Interviewer: How does a nanobody grip a site that mixes small hydrophobic side chains with polar and charged ones, spread across strands and loops? The target is a sensor histidine kinase from Cyanophyceae, possibly just one domain.

Target sequence: MLSLRNFSRLDQSEKKAVNIHEGIESTLLLLNHRLHPKIEIIKKYGNLPPVQCYPAQLNQVFMNILSNGIDALLELDNQNQKQILIKTEVTELETVIITFRDNGDGIDAEIQSKIFDPFFTTKPINKGTGLGLAISHQIIQKHQGNIQLKSEFGYGTEFALEIPIALAVNHKSDT

Starting nanobody: EVQLVESGGGVVQPGGSLRLSCVASRIIVSERAMAWYRQTPGNQRDWLATILDDGELMYADSVKGRFTVSRDNAKNTVYLQMNSLRPEDTALYYCRDMTRGYWGQGTLVTVSS

The predicted pose of the binder on its target:
Amino acid sequence: MLSLRNFSRLDQSEKKAVNIHEGIESTLLLLNHRLHPKIEIIKKYGNLPPVQCYPAQLNQVFMNILSNGIDALLELDNQNQKQILIKTEVTELETVIITFRDNGDGIDAEIQSKIFDPFFTTKPINKGTGLGLAISHQIIQKHQGNIQLKSEFGYGTEFALEIPIALAVNHKSDT
Amino acid sequence: EVQLVESGGGVVQPGGSLRLSCVASRIIVSERAMAWYRQTPGNQRDWLATILDDGELMYADSVKGRFTVSRDNAKNTVYLQMNSLRPEDTALYYCRDMTRGYWGQGTLVTVSS
């Protein structure tokens, strides 16, 4: 989570070109007490230009996805090293892909169709609201992007966010 | 209508320096995020450096400490100062208006002994 004094600006629609990796790193810093020492973060950052976005909204997406991955890994009672891979890359289509993959048990196929529904959650009633992934989907759509899920038992869970490097403008231009 | 014209490319020895210029028309560079990219044959364009409208500077790790982006608002020009050049810096270098997506045509830099 960003600092509390910046939290009140989430609705201000402030677009800015930002270093995506700084947002991811800030989110990891806020989650450090849940990660260290049980969960290893593996980073495969590409060479991303600054991306035009609403930074607080995008960082909320990072927080939501990472928290879900941490929850899934901490519920496992096995001896395997718990890991989250974070990968970023630029595509030939002038988009960035941000990938978060945990090595947990994965998500059942029937649940996968519901995971973006508002208030859907598999967590105990006091542990979550079911809003995080639905809000994340809405934020990515606002960025003219796409969020995709890939999960199979034994594979873990992967969320891939794809957003354009520059938000498309409507038909108004600087001419 | 918008034009970005790069210049300053050429042949240079390893360890040498070059300054690239990007002169803009029909946009004002101080009101834009302006960037430099480069491209080698068979590869996509690779981001190097950006100067934001507020003057904030961002660099790719591969060039940080060696390349410096700047602008001269009176000349409506963006610069890339390239120091400590290496053979792997050989490429076609492009200026880009990141706000609207316009590209220049590029200027060739060759670093060879």

Designer: Structures and binding effects here are all computed, not measured. Numbering is sequential along each chain, without an antibody scheme. Initially, the binder's framework Asp46 and the backbone of its Trp47 hydrogen-bond to target Asn47, while Trp47 also rests against target Leu48, Pro49 and Pro50. CDR2 adds packing, and arginines in CDR1 and CDR3 form salt bridges.

Interviewer: What does the binder substitution Met58→Trp do to affinity?

Designer: It reduces predicted affinity. Met58, in CDR2, lies against target Pro50, and with tryptophan no reliable pose emerges. The larger ring may be harder to accommodate. The starting design stays.

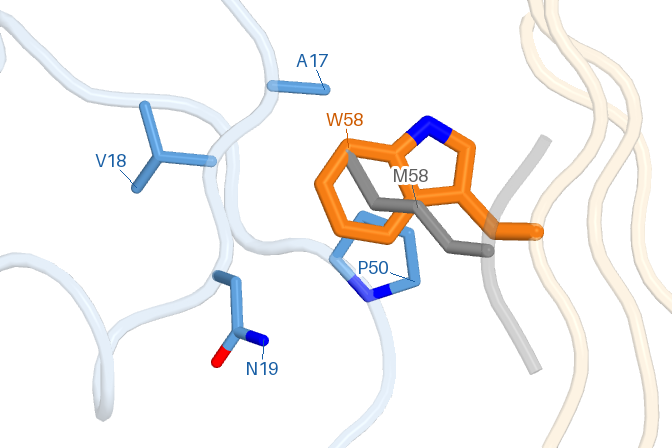
Met58→Trp, with the old side chain gray, the new one orange, and target Ala17, Val18, Asn19 and Pro50 blue. In every panel, a dashed line is a polar contact in that particular model; the text counts only contacts that most of the models share.

Interviewer: Would dropping Arg96→Ser with Arg100→Leu mean missing a better binder?

Designer: No, predicted binding declines sharply. In CDR3, Arg96 pairs with target Glu94, while Arg100 pairs with target Asp174 and touches target Val169. The variant has no dependable pose. Losing those charges may matter, but their effects are inseparable here.

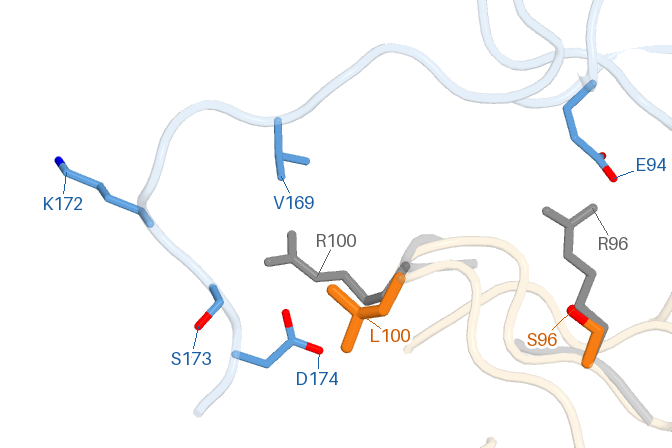
Arg96→Ser and Arg100→Leu laid onto the earlier pose, with target Glu94, Val169 and Asp174.

Interviewer: Does the Met58→Phe variant lose affinity?

Designer: No, it gains predicted affinity and becomes the best design so far. Where methionine meets target Pro50, phenylalanine also reaches target Val18 and Asn19. A flat, rigid ring plausibly spans that patch better than a flexible chain.

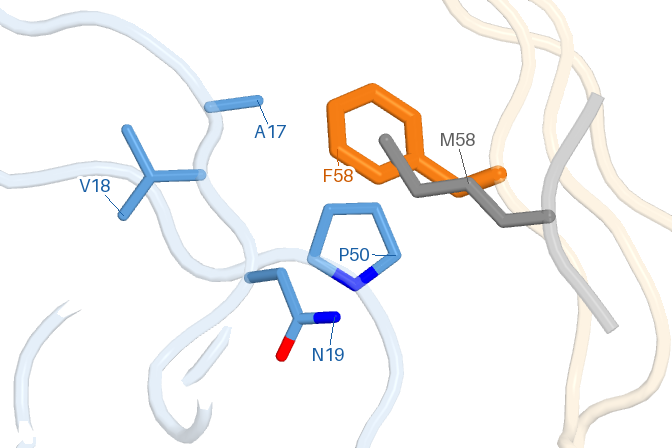
Met58→Phe with target Ala17, Val18, Asn19 and Pro50.

Interviewer: What do Asp54→His, Arg100→Leu and Tyr102→Trp do together?

Designer: They greatly reduce predicted affinity. Position 54, in CDR2, has no steady contact either way. Leu100 trades arginine's contact with target Asp174 for a backbone hydrogen bond to target Asn170, and Trp102 grazes target His171, where tyrosine holds nothing.

The pose shifts. Binder Tyr37 gains a hydrogen bond to target Glu94 and binder Leu52 meets target Pro50, but binder Glu56 approaches the like-charged target Glu22. The framework also loses both hydrogen bonds to target Asn47 and its packing against Pro50, which may outweigh the gains.

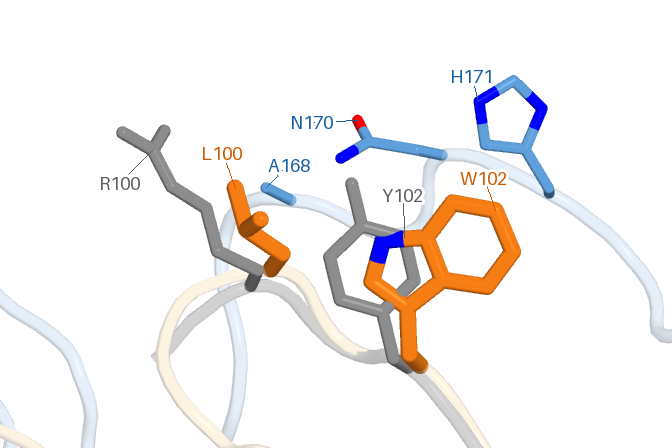
Arg100→Leu and Tyr102→Trp, the old binder laid onto the new pose, with target Ala168, Asn170 and His171.

Interviewer: If I skip Ile27→Val with Tyr102→His, do I miss a better binder?

Designer: No, predicted binding is about the same, so neither is kept. Neither position, in CDR1 and CDR3 respectively, steadily touches the target before or after. Binder Gln44 gains a hydrogen bond to target Glu92, without evident benefit.

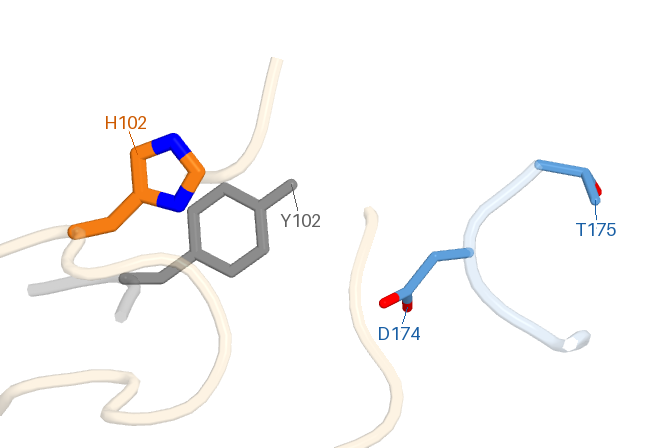
Tyr102→His with target Asp174 and Thr175.

Interviewer: Does Leu52→Tyr with Arg100→Leu cost affinity?

Designer: Yes, the predicted loss is large. Leu52, in CDR2, sits against target Ala17, and Arg100 against target Asp174; their replacements cannot be placed confidently. Tyrosine may be too bulky there, though this step doesn't isolate it.

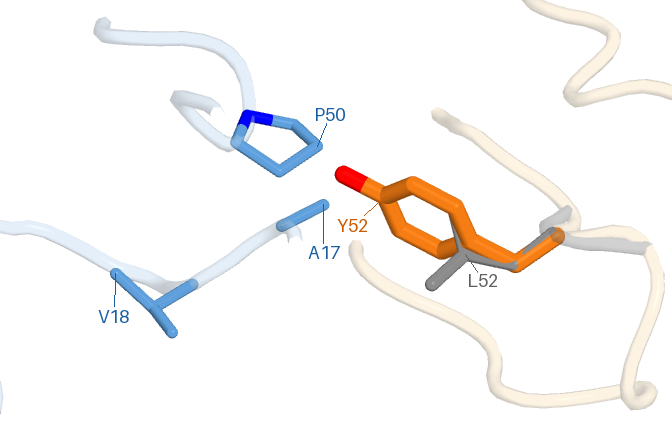
Leu52→Tyr laid onto the earlier pose, with target Ala17, Val18 and Pro50.

Interviewer: How do Ile28→Thr and Leu52→Gln affect affinity?

Designer: They raise predicted affinity, and both join Phe58 in the best design so far. Position 28, in CDR1, makes no lasting contact either way. Gln52 keeps leucine's contact with target Ala17, so a polar side chain seems acceptable there. Binder Gln44 now touches and hydrogen-bonds to target Glu92, while Phe58 lets go of target Asn19. These contacts don't clearly explain the gain.

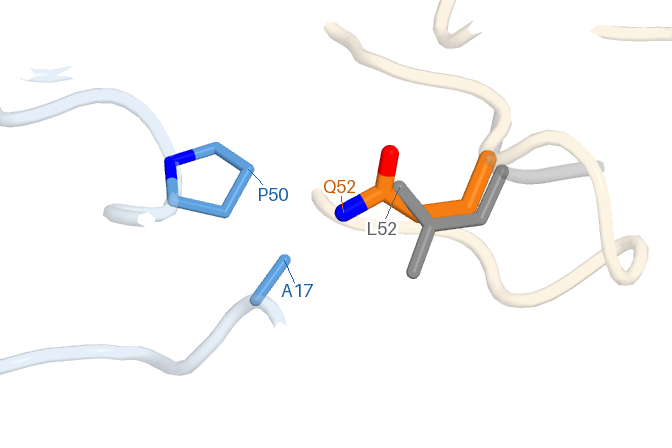
Leu52→Gln with target Ala17 and Pro50.

Interviewer: Would leaving out Arg100→Leu with Tyr102→Trp sacrifice a better binder?

Designer: No, modelled binding is about level, so the pair is left out. Leu100 has no steady partner, and position 102 still has none. Binder positions 32 and 100 both lose their salt bridges to target Asp174, suggesting that those bridges contribute little.

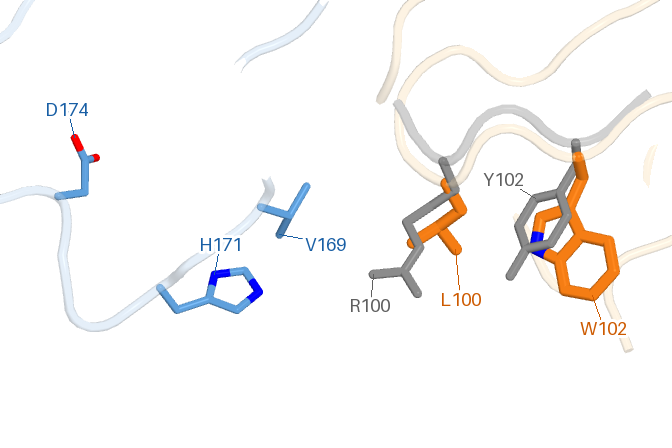
Arg100→Leu and Tyr102→Trp with target Val169, His171 and Asp174.

Interviewer: Is affinity lost with Phe58→Ser and Arg96→Phe?

Designer: Yes, predicted affinity falls steeply, and no trustworthy pose remains. Serine is probably too small to replace a ring covering target Ala17, Val18 and Pro50, and phenylalanine cannot make arginine's salt bridge to target Glu94. Either could be responsible.

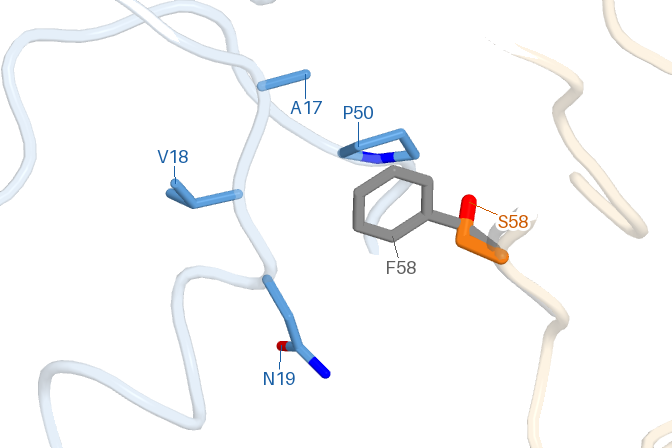
Phe58→Ser laid onto the earlier pose, with target Ala17, Val18 and Pro50.

Interviewer: What happens to affinity with Arg32→Tyr, Thr50→Val and Gln52→Val?

Designer: It is predicted to fall. In CDR1, Tyr32 exchanges a salt bridge to target Asp174 for packing against target Val169. In CDR2, Val50 keeps threonine's contact with target Pro50, but Val52 only brushes target Ala17. The pose moves: binder Ala33 and Met98 meet target Leu167, Met98 also meets target Pro49, and binder Arg100 leaves Asp174. The added hydrophobic contact apparently doesn't compensate for the rearrangement.

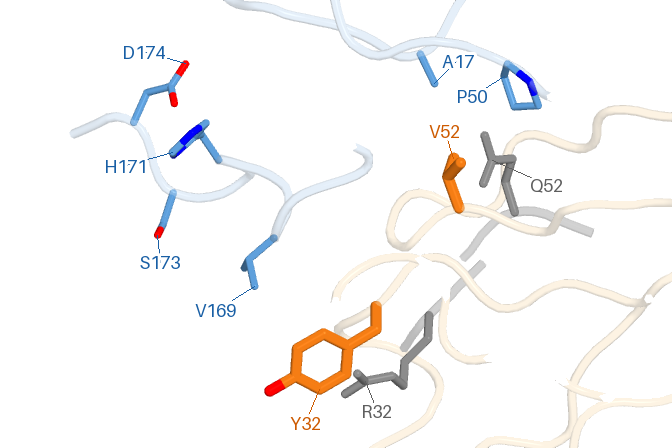
Arg32→Tyr and Gln52→Val with target Ala17, Pro50, Val169 and Asp174.

Interviewer: Suppose I drop the combination of Arg32→His, Arg96→Lys and Arg100→Asp. Do I miss a better binder?

Designer: Yes, keep it; it is predicted to bind better and becomes the best design so far. Lys96 preserves the positive charge and the salt bridge to target Glu94. His32 and Asp100 give up the bridges to target Asp174 without finding steady partners, and binder Gln44 loses its hydrogen bond to target Glu92. The contacts leave the gain unexplained, and no single substitution can take credit.

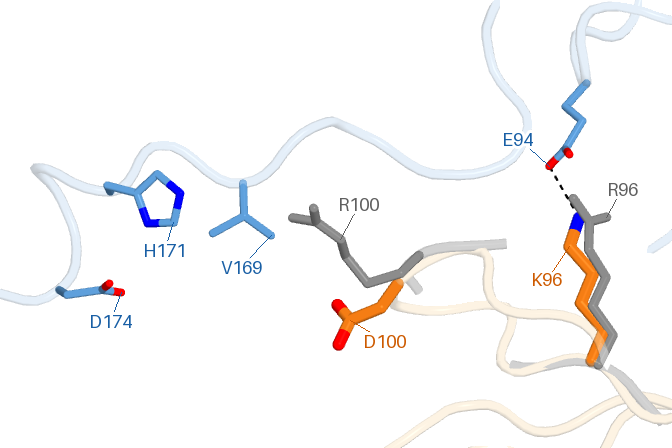
Arg96→Lys and Arg100→Asp with target Glu94, Val169 and Asp174.

Interviewer: Does a variant with Glu56→Lys, Phe58→Trp and Met98→Ile lose affinity?

Designer: Yes, predicted affinity drops. Lys56, in CDR2, loses glutamate's faint contact with target Lys16 and Ala17. In CDR3, Met98 skims target Pro49, Ile165 and Ala166, whereas isoleucine skims only Ala166. Trp58 adds target Ala17 and Asn19 to Val18 and Pro50, so wider coverage is no guarantee. Tryptophan also fares poorly alone, though all three substitutions could contribute here.

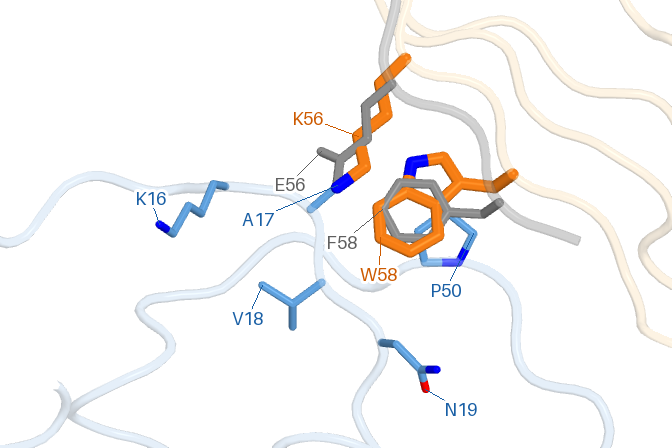
Glu56→Lys and Phe58→Trp with target Lys16, Ala17, Val18, Asn19 and Pro50.

Interviewer: What do Thr50→Ile and Phe58→Leu do to affinity?

Designer: They sharply reduce predicted affinity, leaving the pose uncertain. Thr50 and Phe58 both lean on target Pro50, and the ring also touches target Val18. Enlarging one while removing the other's flat face may spoil their shared fit.

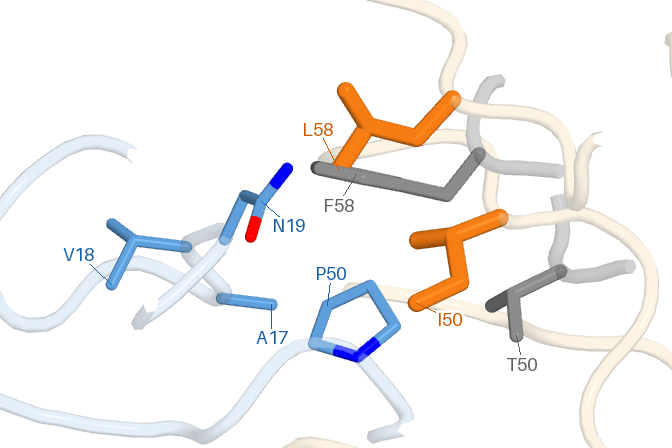
Thr50→Ile and Phe58→Leu with target Val18, Asn19 and Pro50.

Interviewer: Would discarding Thr50→Trp with Gln52→Val mean overlooking a better binder?

Designer: No, computed binding is far weaker. Thr50 contacts target Pro50 and Gln52 contacts target Ala17, but the variant has no convincing placement. Crowding by tryptophan is a reasonable guess, since Val52 appears earlier in a variant that does find a pose.

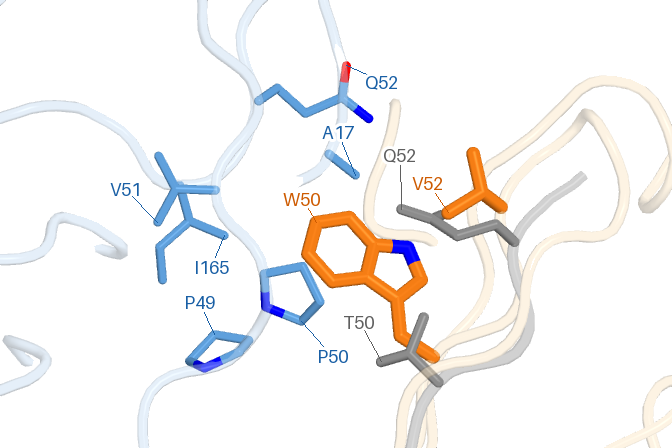
Binder Thr50→Trp and Gln52→Val with target Ala17, Pro49, Pro50 and Ile165.

Interviewer: Do Glu56→Asp and Phe58→Val cost affinity?

Designer: Yes, a loss is predicted. The shorter Asp56 no longer brushes target Lys16 and Ala17, and Val58 keeps target Pro50 but loses Val18. Binder Gln44 and Gln52 gain hydrogen bonds to the backbones of target Val90 and Ala17, respectively, which seemingly cannot offset the lost packing.

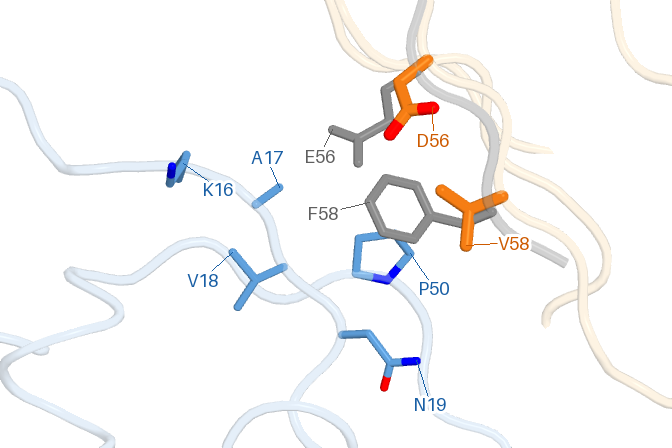
Glu56→Asp and Phe58→Val with target Lys16, Ala17, Val18 and Pro50.

Interviewer: How does affinity respond to Gln52→Trp with Phe58→Met?

Designer: Predicted affinity falls a long way, with no credible pose. Methionine removes the ring spanning target Val18 and Pro50, reversing an earlier gain. Tryptophan may also crowd target Ala17, where glutamine fits.

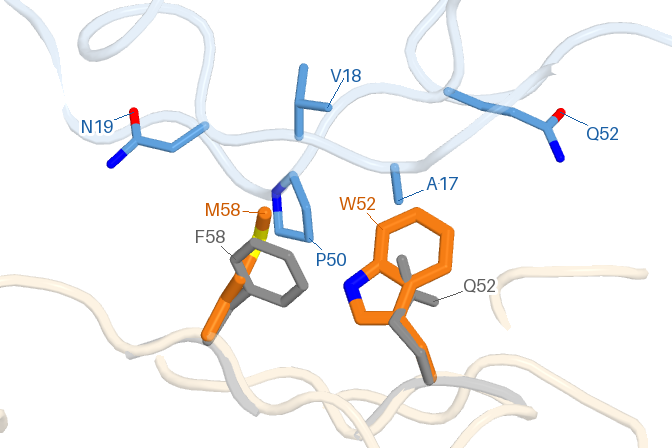
Binder Gln52→Trp and Phe58→Met laid onto the earlier pose, with target Ala17, Val18 and Pro50.

Interviewer: Which design comes out best overall?

Designer: The one carrying Ile28→Thr, Arg32→His, Leu52→Gln, Met58→Phe, Arg96→Lys and Arg100→Asp. It is predicted to bind far better than the start, with a confidently modelled interface.

Its sequence: EVQLVESGGGVVQPGGSLRLSCVASRITVSEHAMAWYRQTPGNQRDWLATIQDDGELFYADSVKGRFTVSRDNAKNTVYLQMNSLRPEDTALYYCKDMTDGYWGQGTLVTVSS

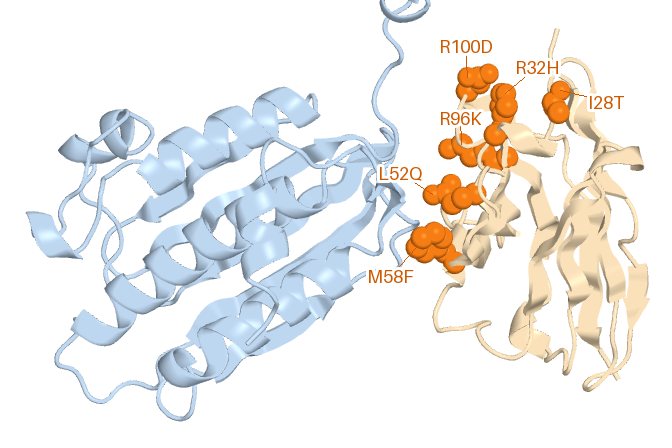
The final complex, with the target pale blue, the binder pale orange and side chains that differ from the start as orange spheres.

Interviewer: What does this target want from a binder?

Designer: The predictions favor a close fit around target Pro50, made by binder Trp47, a small residue such as Thr50, and Phe58, which also reaches target Val18. Phenylalanine there is the only improvement shown in isolation. They favor a medium-sized side chain such as Gln52 against target Ala17, and a positive charge at binder position 96 facing target Glu94. Binder Asp46 and the Trp47 backbone hold target Asn47, though neither residue is varied.

Salt bridges to target Asp174 appear dispensable. With the caution that most evidence comes from combined substitutions, the predictions argue against bulky aromatics at binder positions 50 and 52, an uncharged residue at 96, and either tryptophan or a smaller side chain in place of Phe58.